Student: What is the starting design, and how does it sit on its target?

Tutor: It is a nanobody against the minor tail protein of Gaiavirus, possibly just one domain. Every structure and binding effect here comes from computation, with nothing measured in a laboratory.

Student: Here are the sequences, numbered consecutively along each chain, without an antibody numbering scheme.

Target: MRTRTLEVIAPITPDMEVDVLRWLNRESFEIMAEDRGLMVIDYIETELDPKTISRESRELMPDARWVEFKVVCKYQPEIEELLNQHLGRQDD

Nanobody: EVQLVESGGGLVQPGGSLRLSCAASGYTSSIDLMGWYRQAPGKGREFVAAISRLGRTLYADSVKGRFTISRDNSKNTVYLQMNSLRAEDTAVYYCAAGGFRRIAKGYWGQGTQVTVSS

In silico complex, binder last:
Amino acid sequence: MRTRTLEVIAPITPDMEVDVLRWLNRESFEIMAEDRGLMVIDYIETELDPKTISRESRELMPDARWVEFKVVCKYQPEIEELLNQHLGRQDD
Amino acid sequence: EVQLVESGGGLVQPGGSLRLSCAASGYTSSIDLMGWYRQAPGKGREFVAAISRLGRTLYADSVKGRFTISRDNSKNTVYLQMNSLRAEDTAVYYCAAGGFRRIAKGYWGQGTQVTVSS
């Protein structure tokens, strides 16, 4: 079994919170992951300090909270190349 | 590069049924989840139901037991069977699609109106 971490940084504005939080939750990630041969073993949401976000992004969405989603998955080594093809290579 | 086209909306009596369809075209291999949101006048968009590539489903509590999301064998069309419709189900229903590469930004259809009125 290998481990892979999928990371996304997303802006969450007040008018998006209901839709985005429902879409971006552990349950949604689990069912998407299982279809691709990934087993979710951890799910981490981290609110980022606005100072770590580019000034251009902060100016475009001044009311947004910035959240990093980390989804830690296990998978069989045999599917590694298929995962790279479908999910792209992620260095971090 | 993914287009979503909804159909099947309309006017229906309370207790009635409708089936919505959403056909996806374009680069659909990037889609891991498809589903439905709805928006009533003066309210934000609310999650309704979602289905994964292999048929795993999620439902909002307000529609469990009344709505069924399904996927045909082509894997490019999803359906929402809506039974026992109530006035509070009145909304514009939007098809949505997303995946791991598009987690925070998905694809949306233009919406189809469902009106439940006596």

Tutor: The binder's Leu33, Tyr37 and Ala96 gather around the target's Trp23. Its CDR2 loop lies against the target's helical Ile31, Glu34 and Asp35, while Phe100 and Ile103 of CDR3 cover hydrophobic residues, including the target's Phe29.

Student: What happens with serine in place of the binder's Asp32 and asparagine in place of Arg56?

Tutor: Predicted affinity decreases, so the starting sequence remains the working design. Asp32 forms a salt bridge with the target's Arg36, and Arg56 with its Glu34. Losing these charges may matter, but the mutant has no reliable pose to inspect.

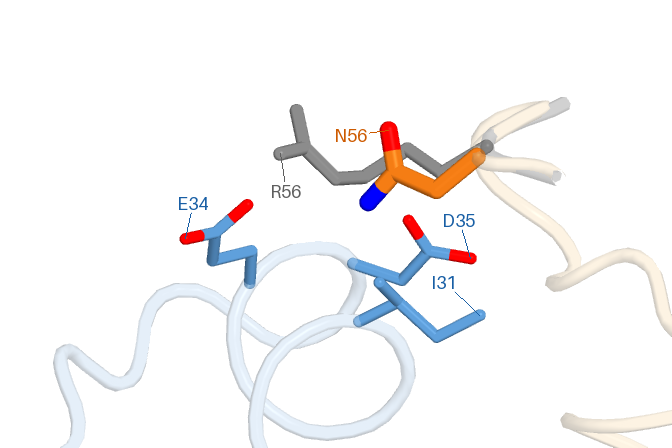
Asparagine in place of Arg56, overlaid on the earlier pose near Ile31, Glu34 and Asp35, with the old side chain gray, the new orange and target residues blue. Dashes in these pictures mark polar contacts in a single prediction; the discussion ignores those that don't recur across predictions.

Student: And serine in place of Arg101 in CDR3?

Tutor: Predicted affinity increases, and this becomes the working design. Arginine only grazes the target's His86 and Leu87, and serine its Glu7 and Val8. However, the pose shifts, and the binder's Arg102 and Ala104 gain backbone hydrogen bonds with Ile9 on a target strand, which probably explains the gain.

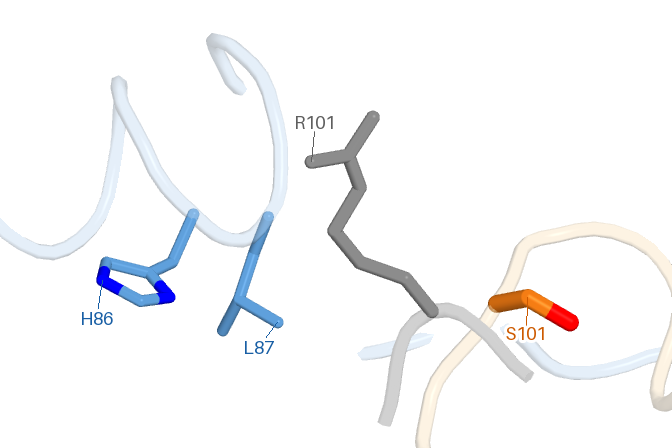
Serine in place of Arg101, with the target's His86 and Leu87.

Student: What about glutamine in place of Arg53, serine in place of Gly98 and isoleucine in place of Lys105?

Tutor: The modelled interaction gets stronger, and all three stay. Gln53 keeps the backbone hydrogen bond to the target's Asp35 while removing a positive charge near its Arg36. Ser98 packs against and hydrogen-bonds to the target's Trp23, which glycine hardly reaches. Position 105 makes no consistent contact either way. The contributions cannot be separated.

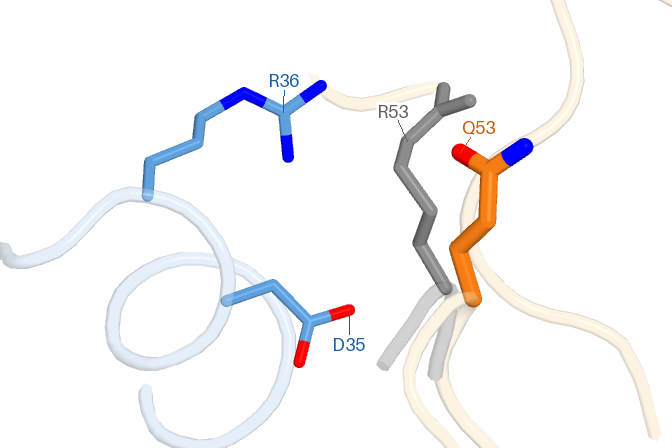
Glutamine in place of Arg53, with the target's Asp35 and Arg36.

Student: Phenylalanine in place of Ile103?

Tutor: This mutant comes out far behind in the prediction and is dropped. Ile103 now only brushes the target's Ile9, and the mutant has no dependable pose, so contacts don't explain the loss.

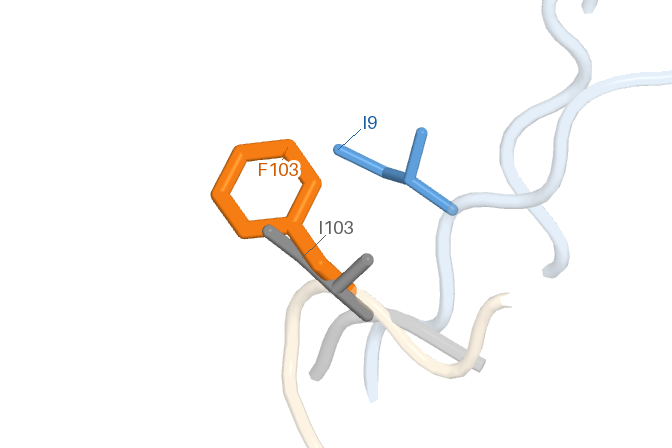
Phenylalanine in place of Ile103, with the target's Ile9.

Student: In CDR2, how about leucine in place of Ile51 and tryptophan in place of Leu54?

Tutor: Predicted affinity is much lower, so neither stays. Ile51 has no steady target contact, but Leu54 rests against the target's Asp35 and hydrogen-bonds to it through the backbone. Tryptophan might crowd that spot, though the mutant's placement is uncertain.

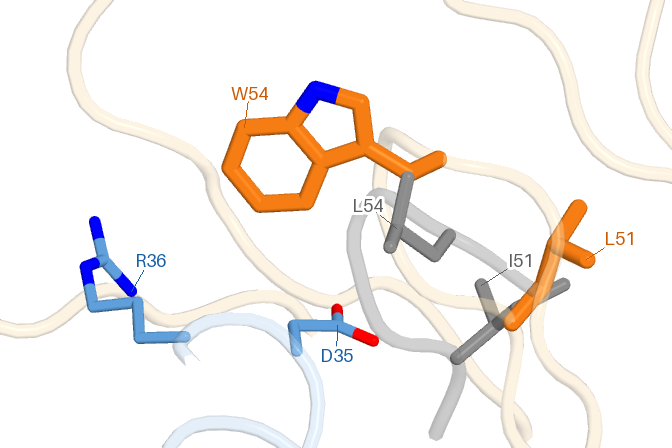
Tryptophan in place of Leu54 and leucine in place of Ile51, with the target's Asp35 and Arg36.

Student: Tyrosine in place of both Leu54 and Leu58, with alanine in place of Arg102?

Tutor: These are expected to reduce affinity sharply and are discarded. Leu58 lies against the target's Glu27, Ser28 and Ile31. Larger rings may fit this helix poorly, but without a trustworthy pose no single substitution can be blamed.

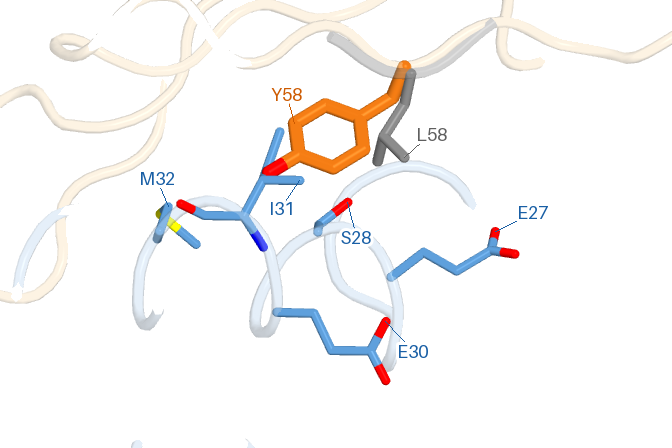
Tyrosine in place of Leu58, overlaid on the earlier pose near the target's Glu27, Ser28 and Ile31.

Student: Tyrosine in place of Leu33, lysine in place of Arg56 and leucine in place of Ser101?

Tutor: The modelled interaction gets much weaker, with no clear pose, and the working design stands. Leu33 nestles among the target's Trp23, Ile31 and Met32, where tyrosine may not fit. Lysine keeps the charge with which Arg56 pairs with Glu34 and Asp35, but has a different shape. Ser101 has little contact to lose.

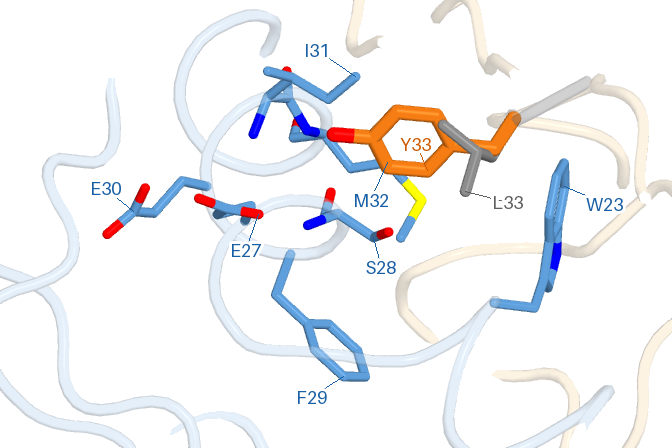
Tyrosine in place of Leu33, overlaid on the earlier pose near the target's Trp23, Ile31 and Met32.

Student: What does glycine in place of Leu54 do alone?

Tutor: Predicted affinity decreases steeply, so leucine stays. No reliable pose emerges. Glycine could still make a backbone hydrogen bond to the target's Asp35, which suggests that leucine's packing, or its restraint on the loop, matters.

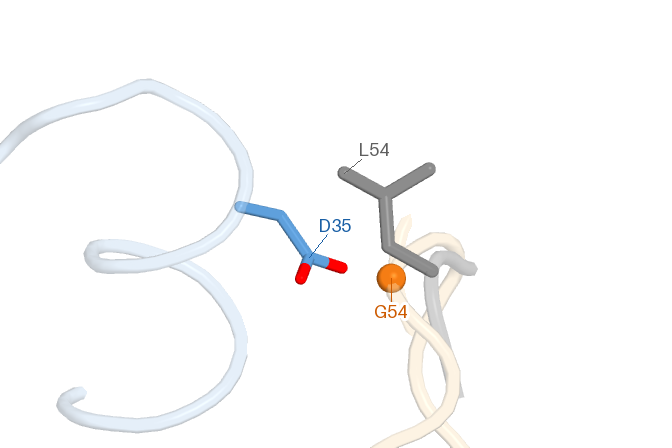
Glycine in place of Leu54, with the target's Asp35.

Student: Tryptophan in place of Asp32, isoleucine in place of Arg56 and phenylalanine in place of Ser98?

Tutor: The mutant falls far behind in the prediction and is set aside. Its pose is unresolved, but these side chains cannot reproduce the salt bridges of Asp32 and Arg56, or Ser98's hydrogen bond to the target's Trp23.

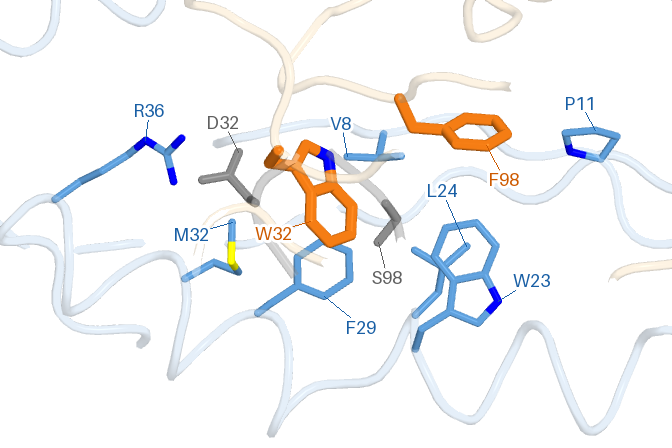
Tryptophan in place of Asp32 and phenylalanine in place of Ser98, with the target's Trp23, Met32 and Arg36.

Student: Glycine in place of Asp32, tryptophan in place of Gly35 and asparagine in place of Ser52?

Tutor: Predicted affinity is far lower, and none is kept. The binder's Gly35 just reaches the target's Trp23, while Ser52 touches its Ile31 and hydrogen-bonds to Asp35. Both sites may lack room for more bulk, though no firm pose confirms that.

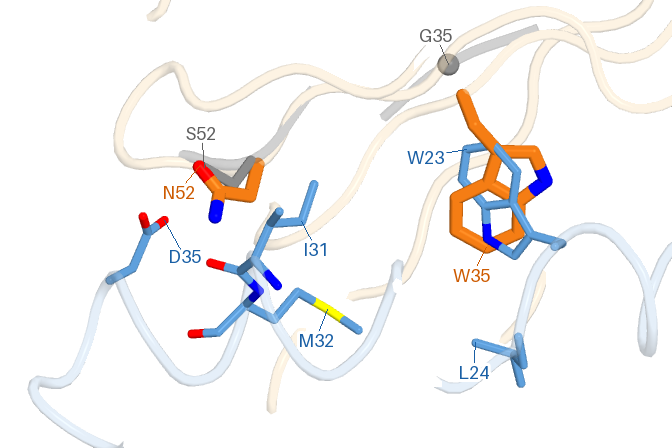
Asparagine in place of Ser52 and tryptophan in place of Gly35, overlaid on the earlier pose near the target's Trp23, Ile31 and Asp35.

Student: Proline in place of Arg102, phenylalanine in place of Ile103 and valine in place of Gly106?

Tutor: Predicted affinity increases greatly, making this the working design. Pro102 keeps the backbone hydrogen bond with the target's Ile9, and Phe103 packs against that residue. Val106 reaches the target's Val20, Trp23 and Leu24, where glycine made no steady contact.

Student: Why the difference from phenylalanine alone?

Tutor: Its effect seems to depend on its neighbors. Proline may stiffen the loop and valine may anchor it, but neither is tested separately.

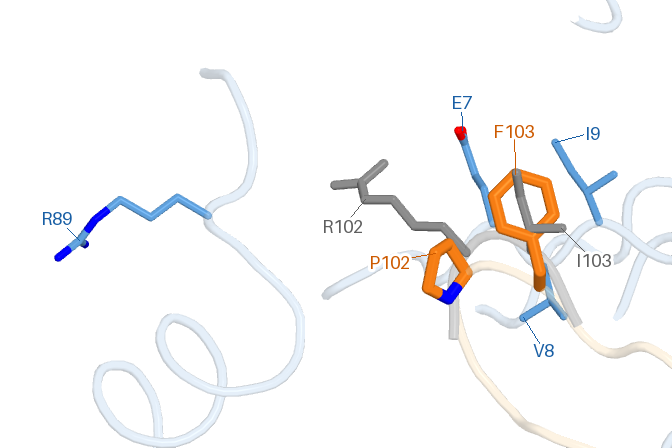
Proline in place of Arg102 and phenylalanine in place of Ile103, with the target's Glu7, Val8 and Ile9.

Student: Methionine in place of Arg56?

Tutor: The modelled interaction gets weaker, so arginine stays. Methionine still lies against the target's Ile31 and Glu34, but loses the salt bridges to Glu34 and Asp35 and a hydrogen bond to Glu34's backbone. Packing alone appears insufficient at this acidic patch.

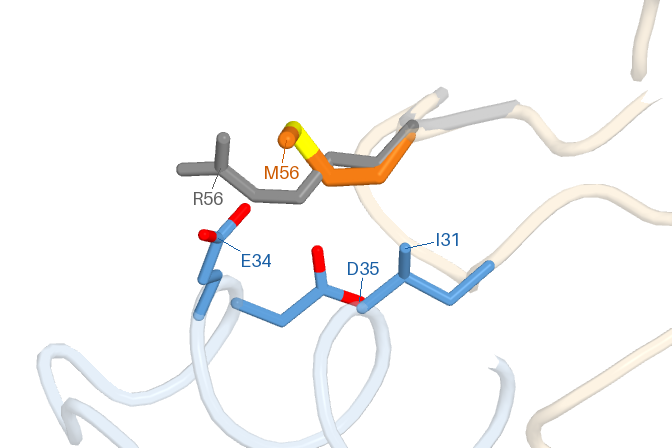
Methionine in place of Arg56, with the target's Ile31, Glu34 and Asp35.

Student: Valine in place of both Asp32 and Ser101?

Tutor: The pair is expected to enhance affinity and joins the working design. Val32 still touches the target's Met32, giving up the salt bridge to Arg36 but also a like-charge encounter with Asp35. Val101 packs against the target's Leu6 and Leu87, where serine made only glancing contacts. Either change could account for the gain.

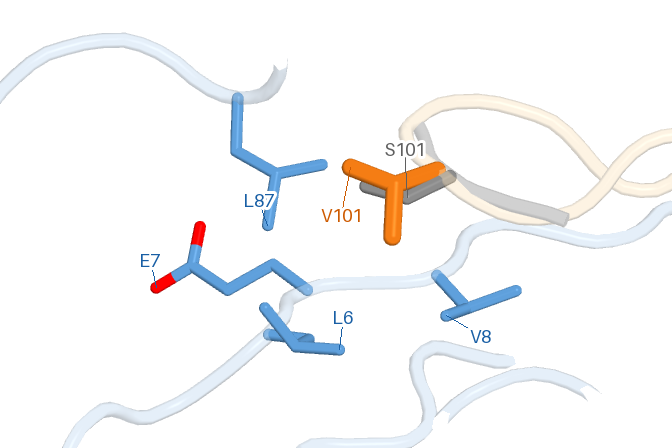
Valine in place of Ser101, with the target's Leu6, Glu7, Val8 and Leu87.

Student: Serine in place of Gly35, histidine in place of Val101 and methionine in place of Phe103?

Tutor: Predicted affinity drops heavily, and the mutant is dropped. In a different pose, His101 trades hydrophobic packing for a backbone hydrogen bond with the target's Glu7. Met103 only skims Glu7, leaving Ile9 behind, and Ser35 has no steady contact. The lost packing is a plausible cause.

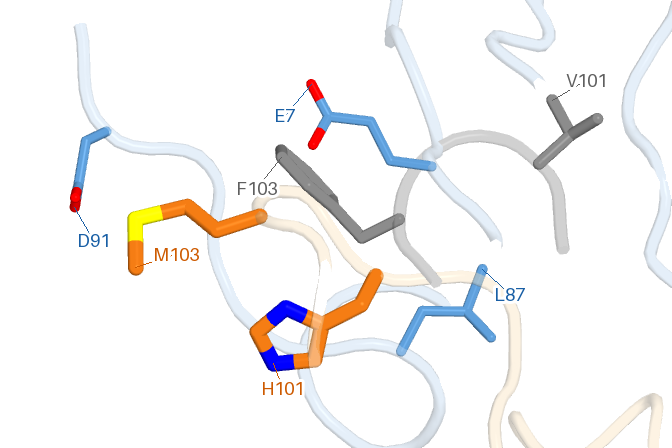
Histidine in place of Val101 and methionine in place of Phe103 near the target's Glu7 and Leu87, with the old binder overlaid on the new pose.

Student: Alanine in place of Leu33 and tryptophan in place of Ile105?

Tutor: This comes out far behind in the prediction, without a convincing pose, so neither stays. Alanine may leave a gap beside the target's Trp23, and tryptophan may be too large where Ile105 now meets its Pro11.

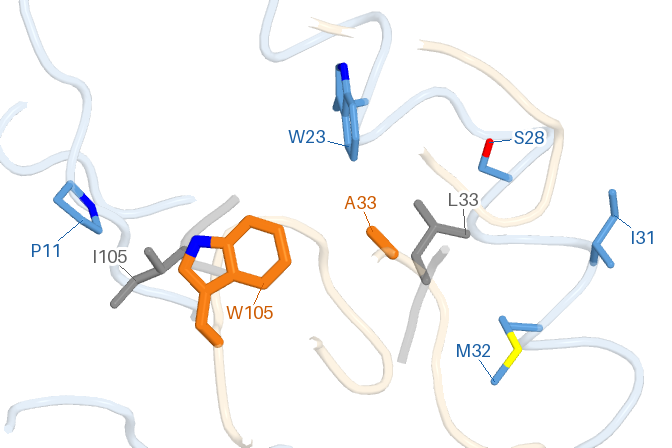
Alanine in place of Leu33 and tryptophan in place of Ile105, with the target's Pro11, Trp23, Ile31 and Met32.

Student: Arginine in place of Leu33, leucine in place of Ser98 and serine in place of Gly99?

Tutor: The modelled interaction weakens greatly, leaving the working design unchanged. The pose moves: Arg33 and Leu98 leave the target's Trp23 for its Leu60 and Met61, and Ser99 makes no consistent contact. A charge at position 33 may suit the original hydrophobic patch poorly.

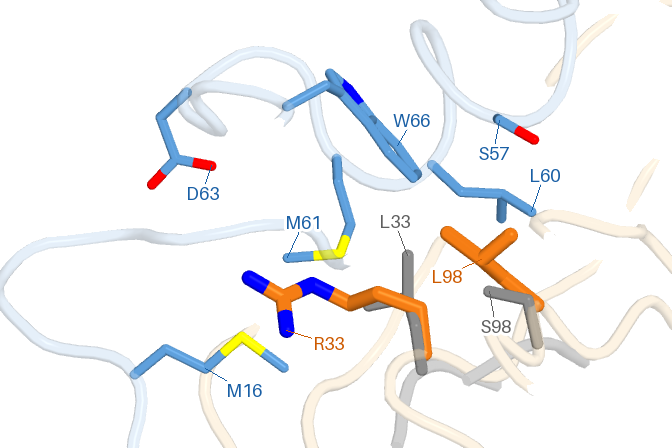
Arginine in place of Leu33 and leucine in place of Ser98 near the target's Leu60 and Met61, with the old binder overlaid on the new pose.

Student: Aspartate in place of Ser98 and leucine in place of Phe103?

Tutor: Predicted affinity is much lower, and both are discarded. Burying a charge against the target's Trp23 could be costly, and leucine may cover its Ile9 less well, though the pose is too uncertain to tell.

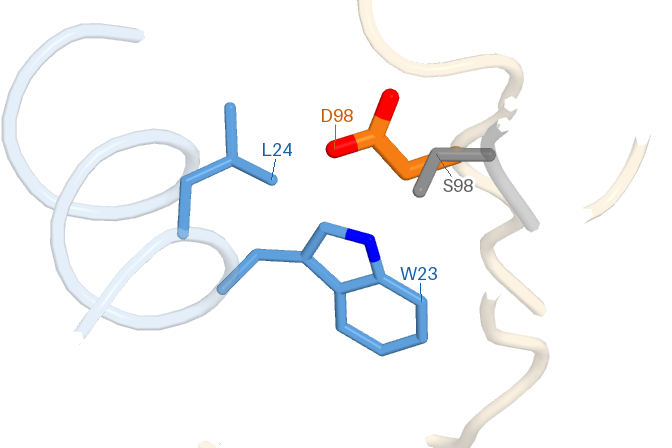
Aspartate in place of Ser98, overlaid on the earlier pose near the target's Trp23 and Leu24.

Student: Glycine in place of both Leu54 and Ser98, with arginine in place of Pro102?

Tutor: These are expected to reduce affinity greatly, so none carries forward. There is no settled pose. Side-chain contacts with the target's Asp35 and Trp23 are removed, and all three substitutions could loosen the loops.

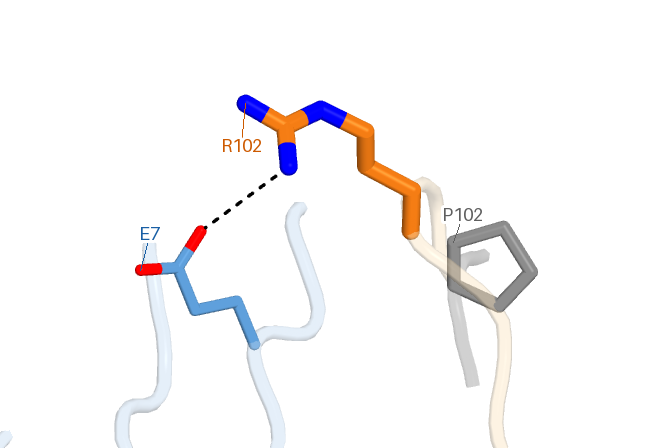
Arginine in place of Pro102, with the target's Glu7.

Student: Threonine in place of Leu33 and glycine in place of Ala96?

Tutor: Predicted affinity decreases sharply, and the working design stands. Both original residues press against the target's Trp23, so shrinking them may leave it poorly enclosed, although the mutant cannot be placed reliably.

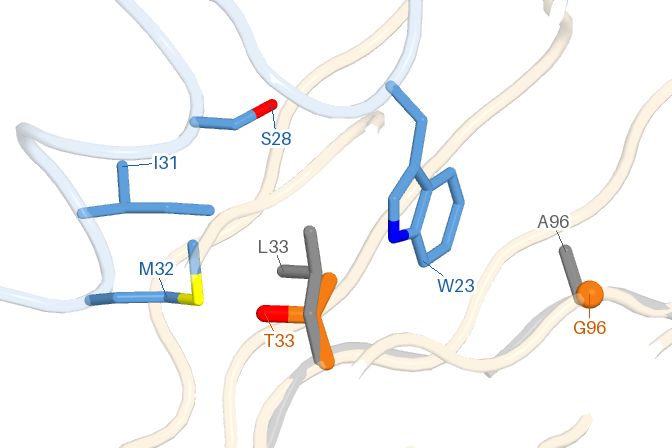
Threonine in place of Leu33 and glycine in place of Ala96, overlaid on the earlier pose near the target's Trp23, Ile31 and Met32.

Student: Which design is best overall?

Tutor: The one that gains Val32 and Val101, also carrying Gln53, Ser98, Pro102, Phe103, Ile105 and Val106. Its predicted affinity is far higher than at the start, and its interface is modelled with confidence.

Final sequence: EVQLVESGGGLVQPGGSLRLSCAASGYTSSIVLMGWYRQAPGKGREFVAAISQLGRTLYADSVKGRFTISRDNSKNTVYLQMNSLRAEDTAVYYCAASGFVPFAIVYWGQGTQVTVSS

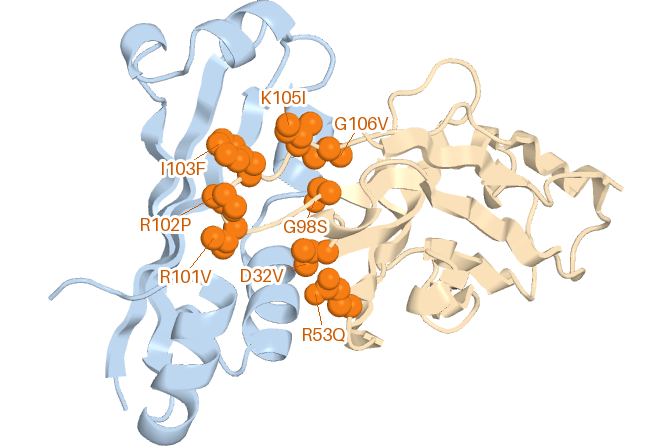
The final complex, with the target pale blue, the binder pale orange and side chains that differ from the start as orange spheres.

Student: So what does this target want from a binder?

Tutor: The predictions favor enclosing its Trp23 with the binder's Leu33, Tyr37, Ala96 and Val106, plus a small hydrogen-bonding serine at 98. Its acidic Glu34 and Asp35 suit a positive Arg56, with Ser52 and Leu54 holding Asp35. Along its strand, they favor backbone pairing from binder positions 102 and 104 to Ile9, flanked by hydrophobic Phe100, Val101 and Phe103, the last only alongside Pro102 and Val106.

They argue against removing the charge at 56 or the side chain at 54. Replacing Leu33 or putting bulk or charge at 98 also looks unfavorable, although that evidence comes only from combined substitutions.